# Fitting a helical minibinder to an arachnid reductase

The binding site on this arachnid glyoxylate reductase/hydroxypyruvate reductase mixes two kinds of chemistry. Valines, isoleucines and a phenylalanine form an oily surface, with arginines and other polar groups close by. A binder that covers such a site displaces water from both, and must offer each suitable company.

The target sequence: MWLCGQGLAGSTVGIVGMGRIGQSVMKRVLPFHVKEVLYFDIFHPIKPAEELGAKYVEFEELIKNSDFVVSMCNLSDETRNLFCQKVFDMMKPTAVFINTSRGGVVNQKDLYDALKRNTIRAAAIDVTIPEPLPRDHELLTLPNLIVTPHVASAETNVRIKMADLTAENILLGVKGRDLKTPVPMPK

The starting minibinder, 67 residues long: SSYFLRFLGLSEDDEFSEDMKIIISQAEELEQIVEDAEDDDDLSEEDYEQIYTVMVFLRMLAMIPLN

Backbone model:
Amino acid sequence: MWLCGQGLAGSTVGIVGMGRIGQSVMKRVLPFHVKEVLYFDIFHPIKPAEELGAKYVEFEELIKNSDFVVSMCNLSDETRNLFCQKVFDMMKPTAVFINTSRGGVVNQKDLYDALKRNTIRAAAIDVTIPEPLPRDHELLTLPNLIVTPHVASAETNVRIKMADLTAENILLGVKGRDLKTPVPMPK
Amino acid sequence: SSYFLRFLGLSEDDEFSEDMKIIISQAEELEQIVEDAEDDDDLSEEDYEQIYTVMVFLRMLAMIPLN
């Protein structure tokens, strides 16, 4: 079962990487009346996040207890393939994985297998390997995966994307919610 | 109305779930921040990166199907 916003109320949201962007995402999650926000960051405690009510936990505890696992960590030797089969197997089978960070932190084949087998409920990612993702790529066959395009310049992307937050891109995702077929590939 | 509503093919009079209302309100706030900054040119590259990432996150939340 896909969850959108409604599943956030009363849920546990786990944020991996509680830097500036992770804290901003937490602030955007709080209005949904989540049950709690867990975080993991090697530089804990992250005081601003804890002042907003975030609870530091170790990585394995975050993975096991979160309904939404949100990755905001940078790519490093320590985070390469951090989200792999072992991690997906520890997640709740009803959990949603969201990655807005570098694609290298996710083992993409393991993510495909986890989604194909319903090891986890769903995922959303904006960075893939290769980048861009070929239109016939196996990831795009998964009904429980959202893939958004990634662009290199944040300022250019924000200025263009504010004008290009059009019904076309998001309408394709909304149409996918009304069907029990694979979600159309976003532009 | 906002760019966000136009992508849904919807108007402000349409019935939205409580969660979708939250998403729309946050998207409109971010749109306003960027619009204001175009006149003042006071956002850093890091500010734009943060705004971009949050907008992507909101788009993902809106696109993840219910049920």
């Amino acid at each position: 079962m896909w969850l959108c916003g409604q599943g956030l109320a009363g849920s546990t949201v786990g944020i991996v990487g509680m830097g500036r962007i992770g804290q901003s995402v937490m602030k955007r999650v709080l209005p949904f009346h989540v049950k709690e926000v867990l975080y993991f960051d090697i530089f804990h405690p992250i005081k601003p996040a804890e002042e907003l009510g975030a609870k530091y936990v170790e990585f394995e505890e975050l993975i096991k207890n979160s309904d939404f696992v949100v990755s905001m960590c940078n790519l490093s030797d320590e985070t390469r393939n951090l989200f792999c089969q072992k991690v997906f197997d520890m997640m709740k089978p009803t959990a949603v994985f969201i990655n807005t960070s570098r694609g290298g932190v996710v083992n993409q084949k393991d993510l495909y297998d986890a989604l194909k087998r319903n090891t986890i409920r769903a995922a959303a990612i904006d960075v893939t390997i290769p980048e861009p993702l070929p239109r016939d790529h196996e990831l795009l066959t998964l009904p429980n995966l959202i893939v958004t395009p990634h662009v290199a310049s944040a300022e250019t992307n924000v200025r263009i994307k504010m004008a290009d937050l059009t019904a076309e891109n998001i309408l394709l995702g909304v149409k996918g919610r009304d069907l029990k077929t694979p979600v159309p590939m976003p532009k | 109305s906002s760019y966000f509503l136009r992508f849904l093919g919807l108007s402000e009079d349409d019935e939205f779930s409580e969660d979708m209302k939250i998403i729309i309100s946050q998207a409109e706030e971010l749109e306003q921040i960027v619009e204001d900054a175009e006149d003042d040119d006071d956002l850093s590259e890091e500010d734009y990166e943060q705004i971009y990432t949050v907008m992507v996150f909101l788009r993902m939340l809106a696109m993840i199907p219910l049920n």

Each candidate added mutations to the working design, the best binder up to that point, and was compared with it. All structures and binding effects described here were computed, and none has been checked by experiment.

## The hydrophobic patch under helix 3

The first candidate, F7R/F57N, gave a predicted loss. Binder F57 had rested against target V25, V29, V70 and I98, and binder F7 against target T166 and I170. The mutant could not be placed reliably. Trading aromatic rings for polar groups probably removed useful packing, though the blame could not be divided between them.

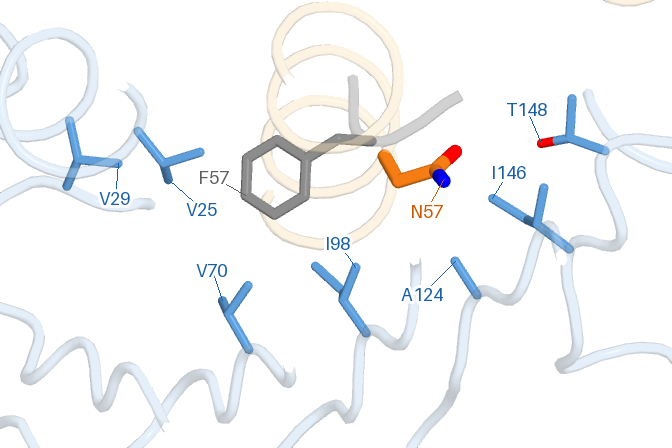
F57N near target V25, V29, V70 and I98, with the old side chain gray, the new one orange and target residues blue. In every panel, a dashed line is a polar contact in that particular model; some don't hold up in repeat predictions, and the text doesn't count them.

L30I/L61S also came out as a predicted loss. Binder L30 had only grazed target R28 and M162, while binder L61 lay against target L8. Again there was no dependable model of the complex, but a small, polar serine seems a poor substitute in a contact between leucines.

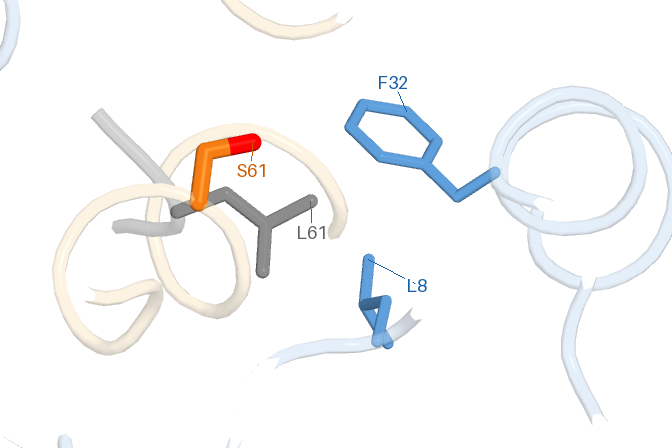
L61S beside target L8 and F32.

## Around target R20 and R28

A predicted loss followed D47W/E49L. Binder D47 had formed a salt bridge with target R20, whereas tryptophan leaned on target R20 and I21. The binder shifted, and its position 49 moved from target A154 to V151. The new packing may not have repaid the missing charge pair, although neither mutation was tested alone.

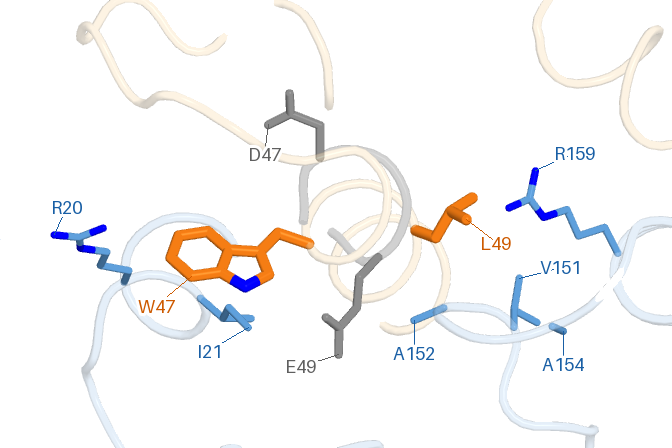
D47W/E49L with target R20, I21, V151 and A154.

Q26Y, on helix 2, produced a predicted loss. The glutamine had lain along target R28 and hydrogen-bonded to its backbone. Tyrosine kept only the packing, and the binder moved, suggesting that a large ring was awkward to fit here.

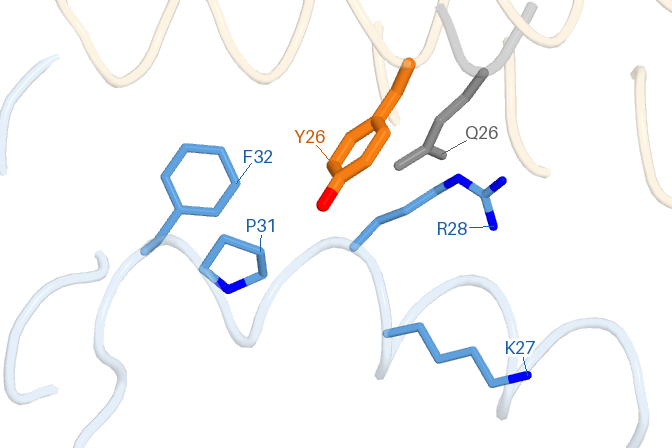
Q26Y next to target K27, R28, P31 and F32.

## Near the ends of the binder chain

M63Q brought a predicted gain and entered the working design. Both side chains, late in helix 3, touched target I146. The binder settled differently and its F7 left target I170, but these contacts did not explain the improvement.

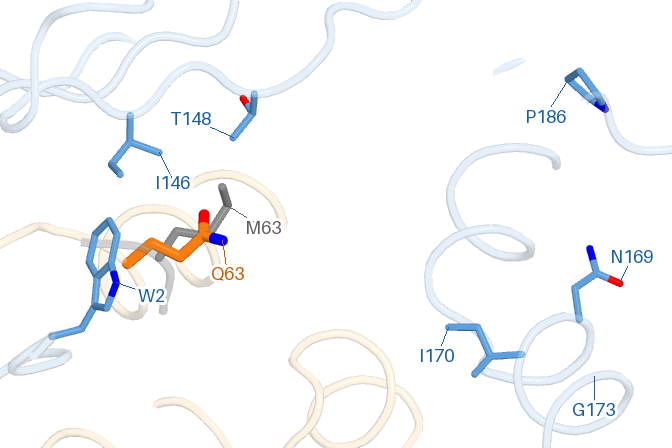
M63Q with target W2, I146 and T148.

With R6M/P65L came another predicted gain, and both mutations were kept. On helix 1, R6 had lacked a stable partner, while methionine reached target I170. Binder P65 had sat against target W2, but leucine only brushed target G7. Binder F7 also met target N169 as the complex adjusted. The methionine's hydrophobic contact may have helped, as may replacing proline in a helix.

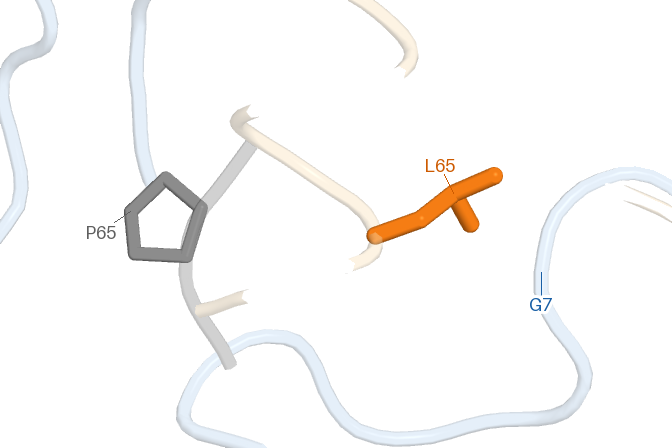
P65L near target G7, with the old binder laid onto the new pose.

## Along helix 2

E29F/E38M led to a predicted loss. Binder E29 had made a salt bridge with target R28, and binder E38 had touched target R159. Neither replacement held a steady contact, and binder Y3 and F7 came away from target T166 and N169. Acidic side chains plausibly suited these arginines better than oily ones.

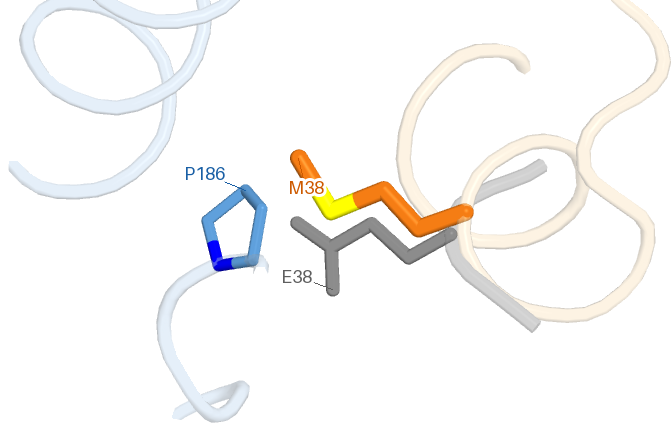
E38M and target P186, with the old binder superimposed on the new pose.

Q26Y, tried on the updated working design, caused a large predicted loss. Tyrosine again lay against target R28 without the backbone hydrogen bond. This time the shift also broke binder E29's salt bridge to that arginine and helix 1's contacts with target T166 and N169. That wider disturbance could account for the heavier penalty.

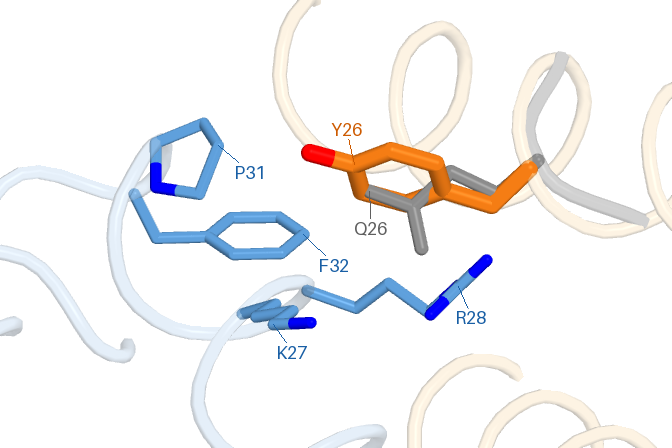
Q26Y among target K27, R28, P31 and F32, with the old binder overlaid on the new pose.

## Helix 3 and its neighbors

E49F left predicted binding about unchanged. The glutamate had scarcely reached target V158, whereas phenylalanine packed against target I21 and L171. However, the binder moved and gave up contacts with target T166, N169 and R159, perhaps canceling any benefit. The mutation was not kept.

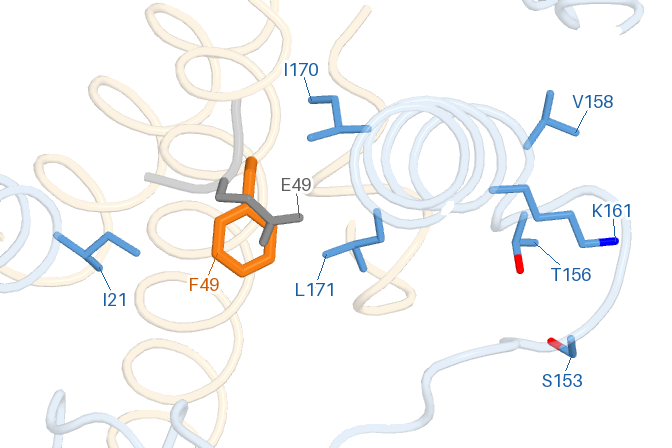
E49F with target I21, V158 and L171.

For D19L/M60E, the predicted loss was large. Binder D19 had touched target F32, and binder M60 had nestled among target T100, A124, I125 and D126. No trustworthy placement emerged for the mutant. Burying a glutamate beside an aspartate is a likely cause, though D19L may have contributed.

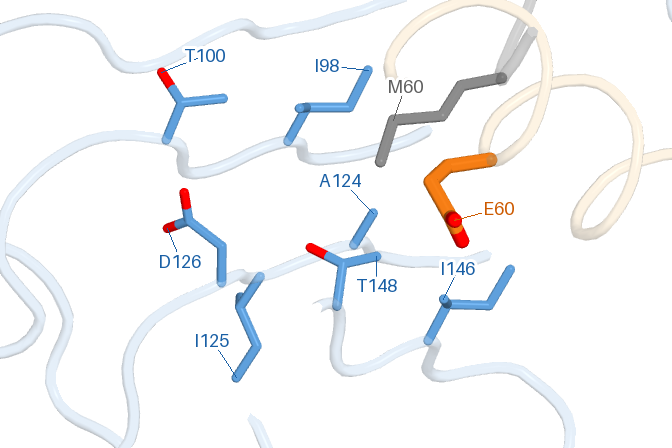
M60E among target T100, A124, I125 and D126.

F7S/Q50E earned a predicted gain and became the working design. Binder Q50 had hydrogen-bonded to target R20 and S24; glutamate kept the bond to the serine and formed a salt bridge with the arginine. Binder position 7 left target N169 and only skimmed target A152 and S153. In the new arrangement, binder E45 met target L165 and hydrogen-bonded to target T166. The charge pair is an appealing explanation, but the smaller serine may also have let the binder reseat.

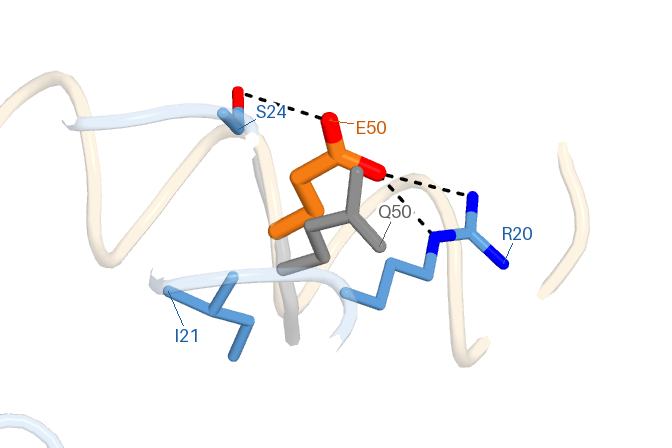
Q50E facing target R20, I21 and S24.

Y3Q/E49F made no appreciable predicted difference and was set aside. Binder position 3 exchanged packing against target A154 for a hydrogen bond to target N157. Binder F49 retained the glutamate's contact with target I21 and added target M162. Once more, extra packing there came without a net benefit.

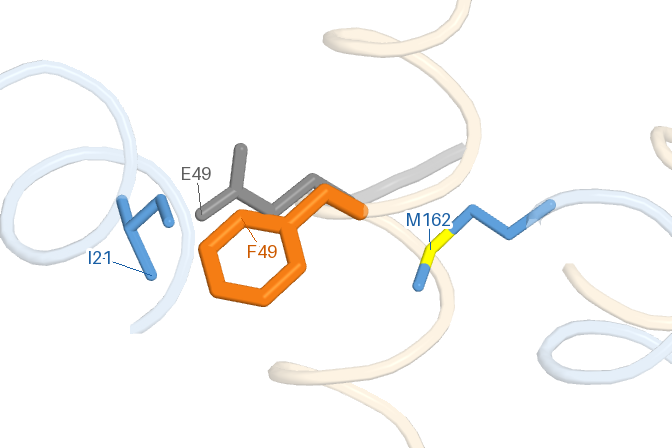
E49F between target I21 and M162.

## Around target P31 and F32

Y3F/Q26L was predicted to be roughly neutral, so the working design stood. The ring at binder position 3 moved from target A154 to S153. Leucine lost the backbone hydrogen bond to target R28 but packed against it and target F32. The bond therefore seemed replaceable, pointing to tyrosine's size or shape as the earlier problem.

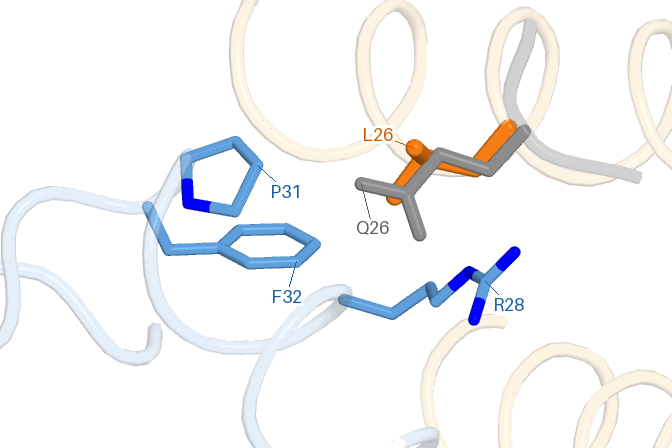
Q26L beside target R28, P31 and F32.

A large predicted loss came with I22E/F57Y. The neighbors stayed the same: target P31 and F32 for binder position 22, and target V25, V29, V70 and I98 for position 57. Each mutation, however, put oxygen into oily surroundings. Stripping water from a carboxylate or hydroxyl without supplying a polar partner is costly, so either could have been responsible.

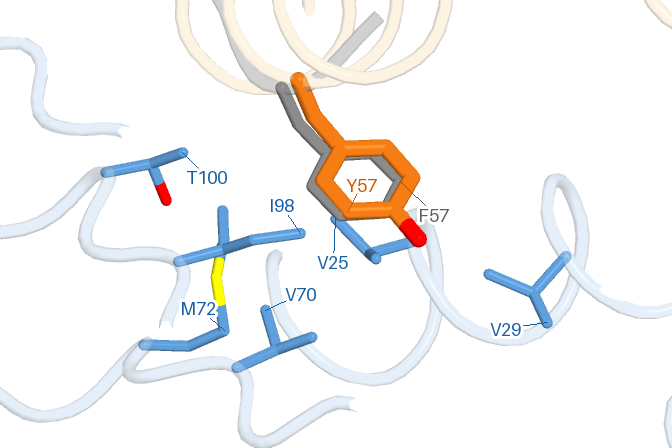
F57Y among target V25, V29, V70 and I98.

## Polar positions on helix 3

S7A/Q63M yielded neither a predicted gain nor a loss and was not carried forward. Alanine dropped the serine's faint contact with target A152 and S153, while methionine touched target I146 just as glutamine had. Glutamine's earlier advantage may have depended on its background, or been offset here by S7A.

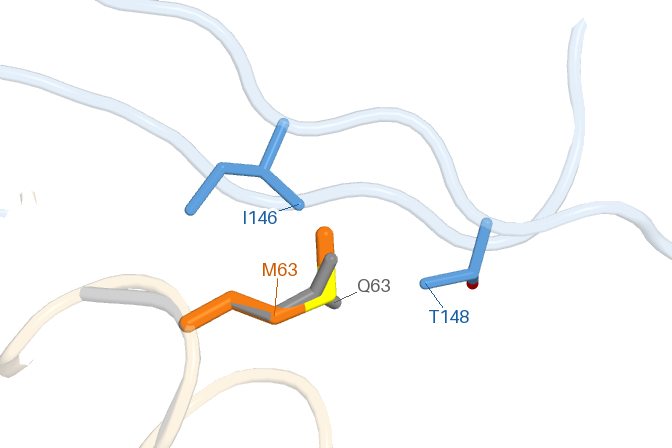
Q63M near target I146 and T148, with the old binder aligned to the new pose.

Predicted binding held about level with E46R, which was also left out. The glutamate had hardly touched target R20, and arginine put a like charge near it. This reversal was perhaps tolerated because binder position 46 was only loosely engaged.

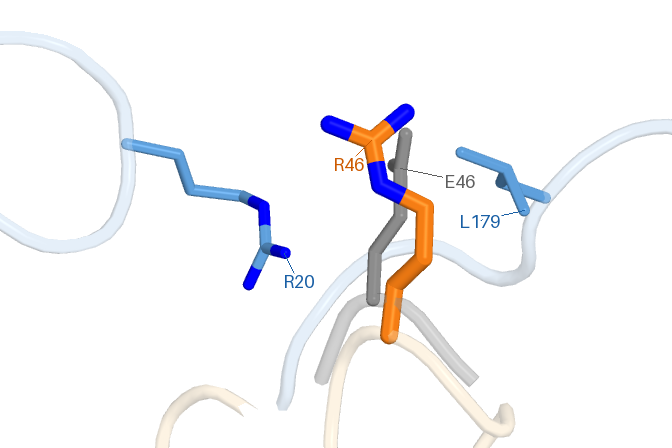
E46R with target R20 and L179.

E50Q/R59E resulted in a predicted loss. Glutamine hydrogen-bonded to target R20 and S24 but could not keep the salt bridge. Binder R59 had rested on target T148, whereas glutamate merely grazed target K175. The binder also shifted, taking its E45 away from target L165 and T166. This fitted a preference for negative charge at position 50, without isolating it.

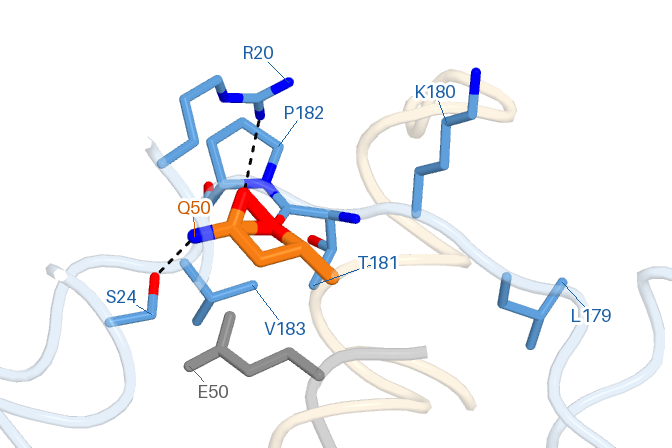
E50Q near target R20 and S24.

E50T/L61F suffered a large predicted loss. Threonine hydrogen-bonded to target R20 and touched target I21, but lacked both the salt bridge and the bond to target S24. Binder F61 kept the leucine's contact with target L8 and added target F32. Poorer polar pairing, crowding by the ring, or both could explain the result.

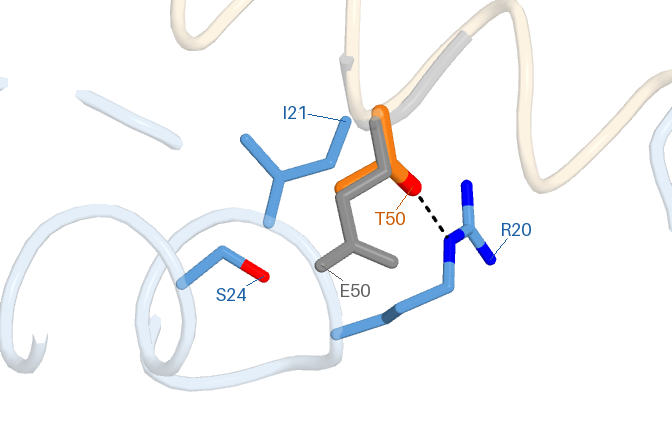
E50T with target R20, I21 and S24.

## The whole interface

The best design in the series carried R6M/F7S/Q50E/M63Q/P65L. It showed a large predicted gain over the start, with a confidently modeled interface.

Its sequence: SSYFLMSLGLSEDDEFSEDMKIIISQAEELEQIVEDAEDDDDLSEEDYEEIYTVMVFLRMLAQILLN

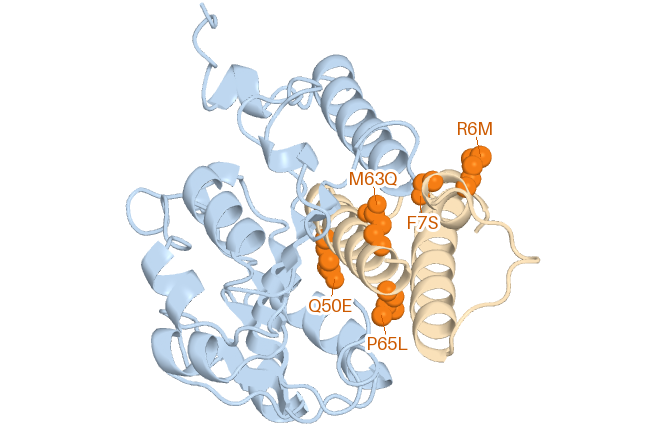
The final complex, with the target pale blue, the binder pale orange and side chains that differ from the start as orange spheres.

The predictions favored a hydrophobic center: binder F57 against target V25, V29, V70 and I98, binder M60 beside target A124 and I125, binder L61 on target L8, and binder I22 on target P31 and F32. Every candidate that made one of these positions polar fared worse, although each also carried a second mutation.

Around that center, they favored acids facing the target's arginines, with binder D47 and E50 at target R20 and binder E29 at target R28. This evidence, too, came from paired mutations. Binder position 26 accepted glutamine or, alongside Y3F, leucine, while positions 46 and 49 tolerated arginine and phenylalanine without benefit.

The changes to avoid, on these predictions, were tyrosine at binder position 26, polar groups in the oily center, and replacements that gave up the salt bridges to target R20 and R28.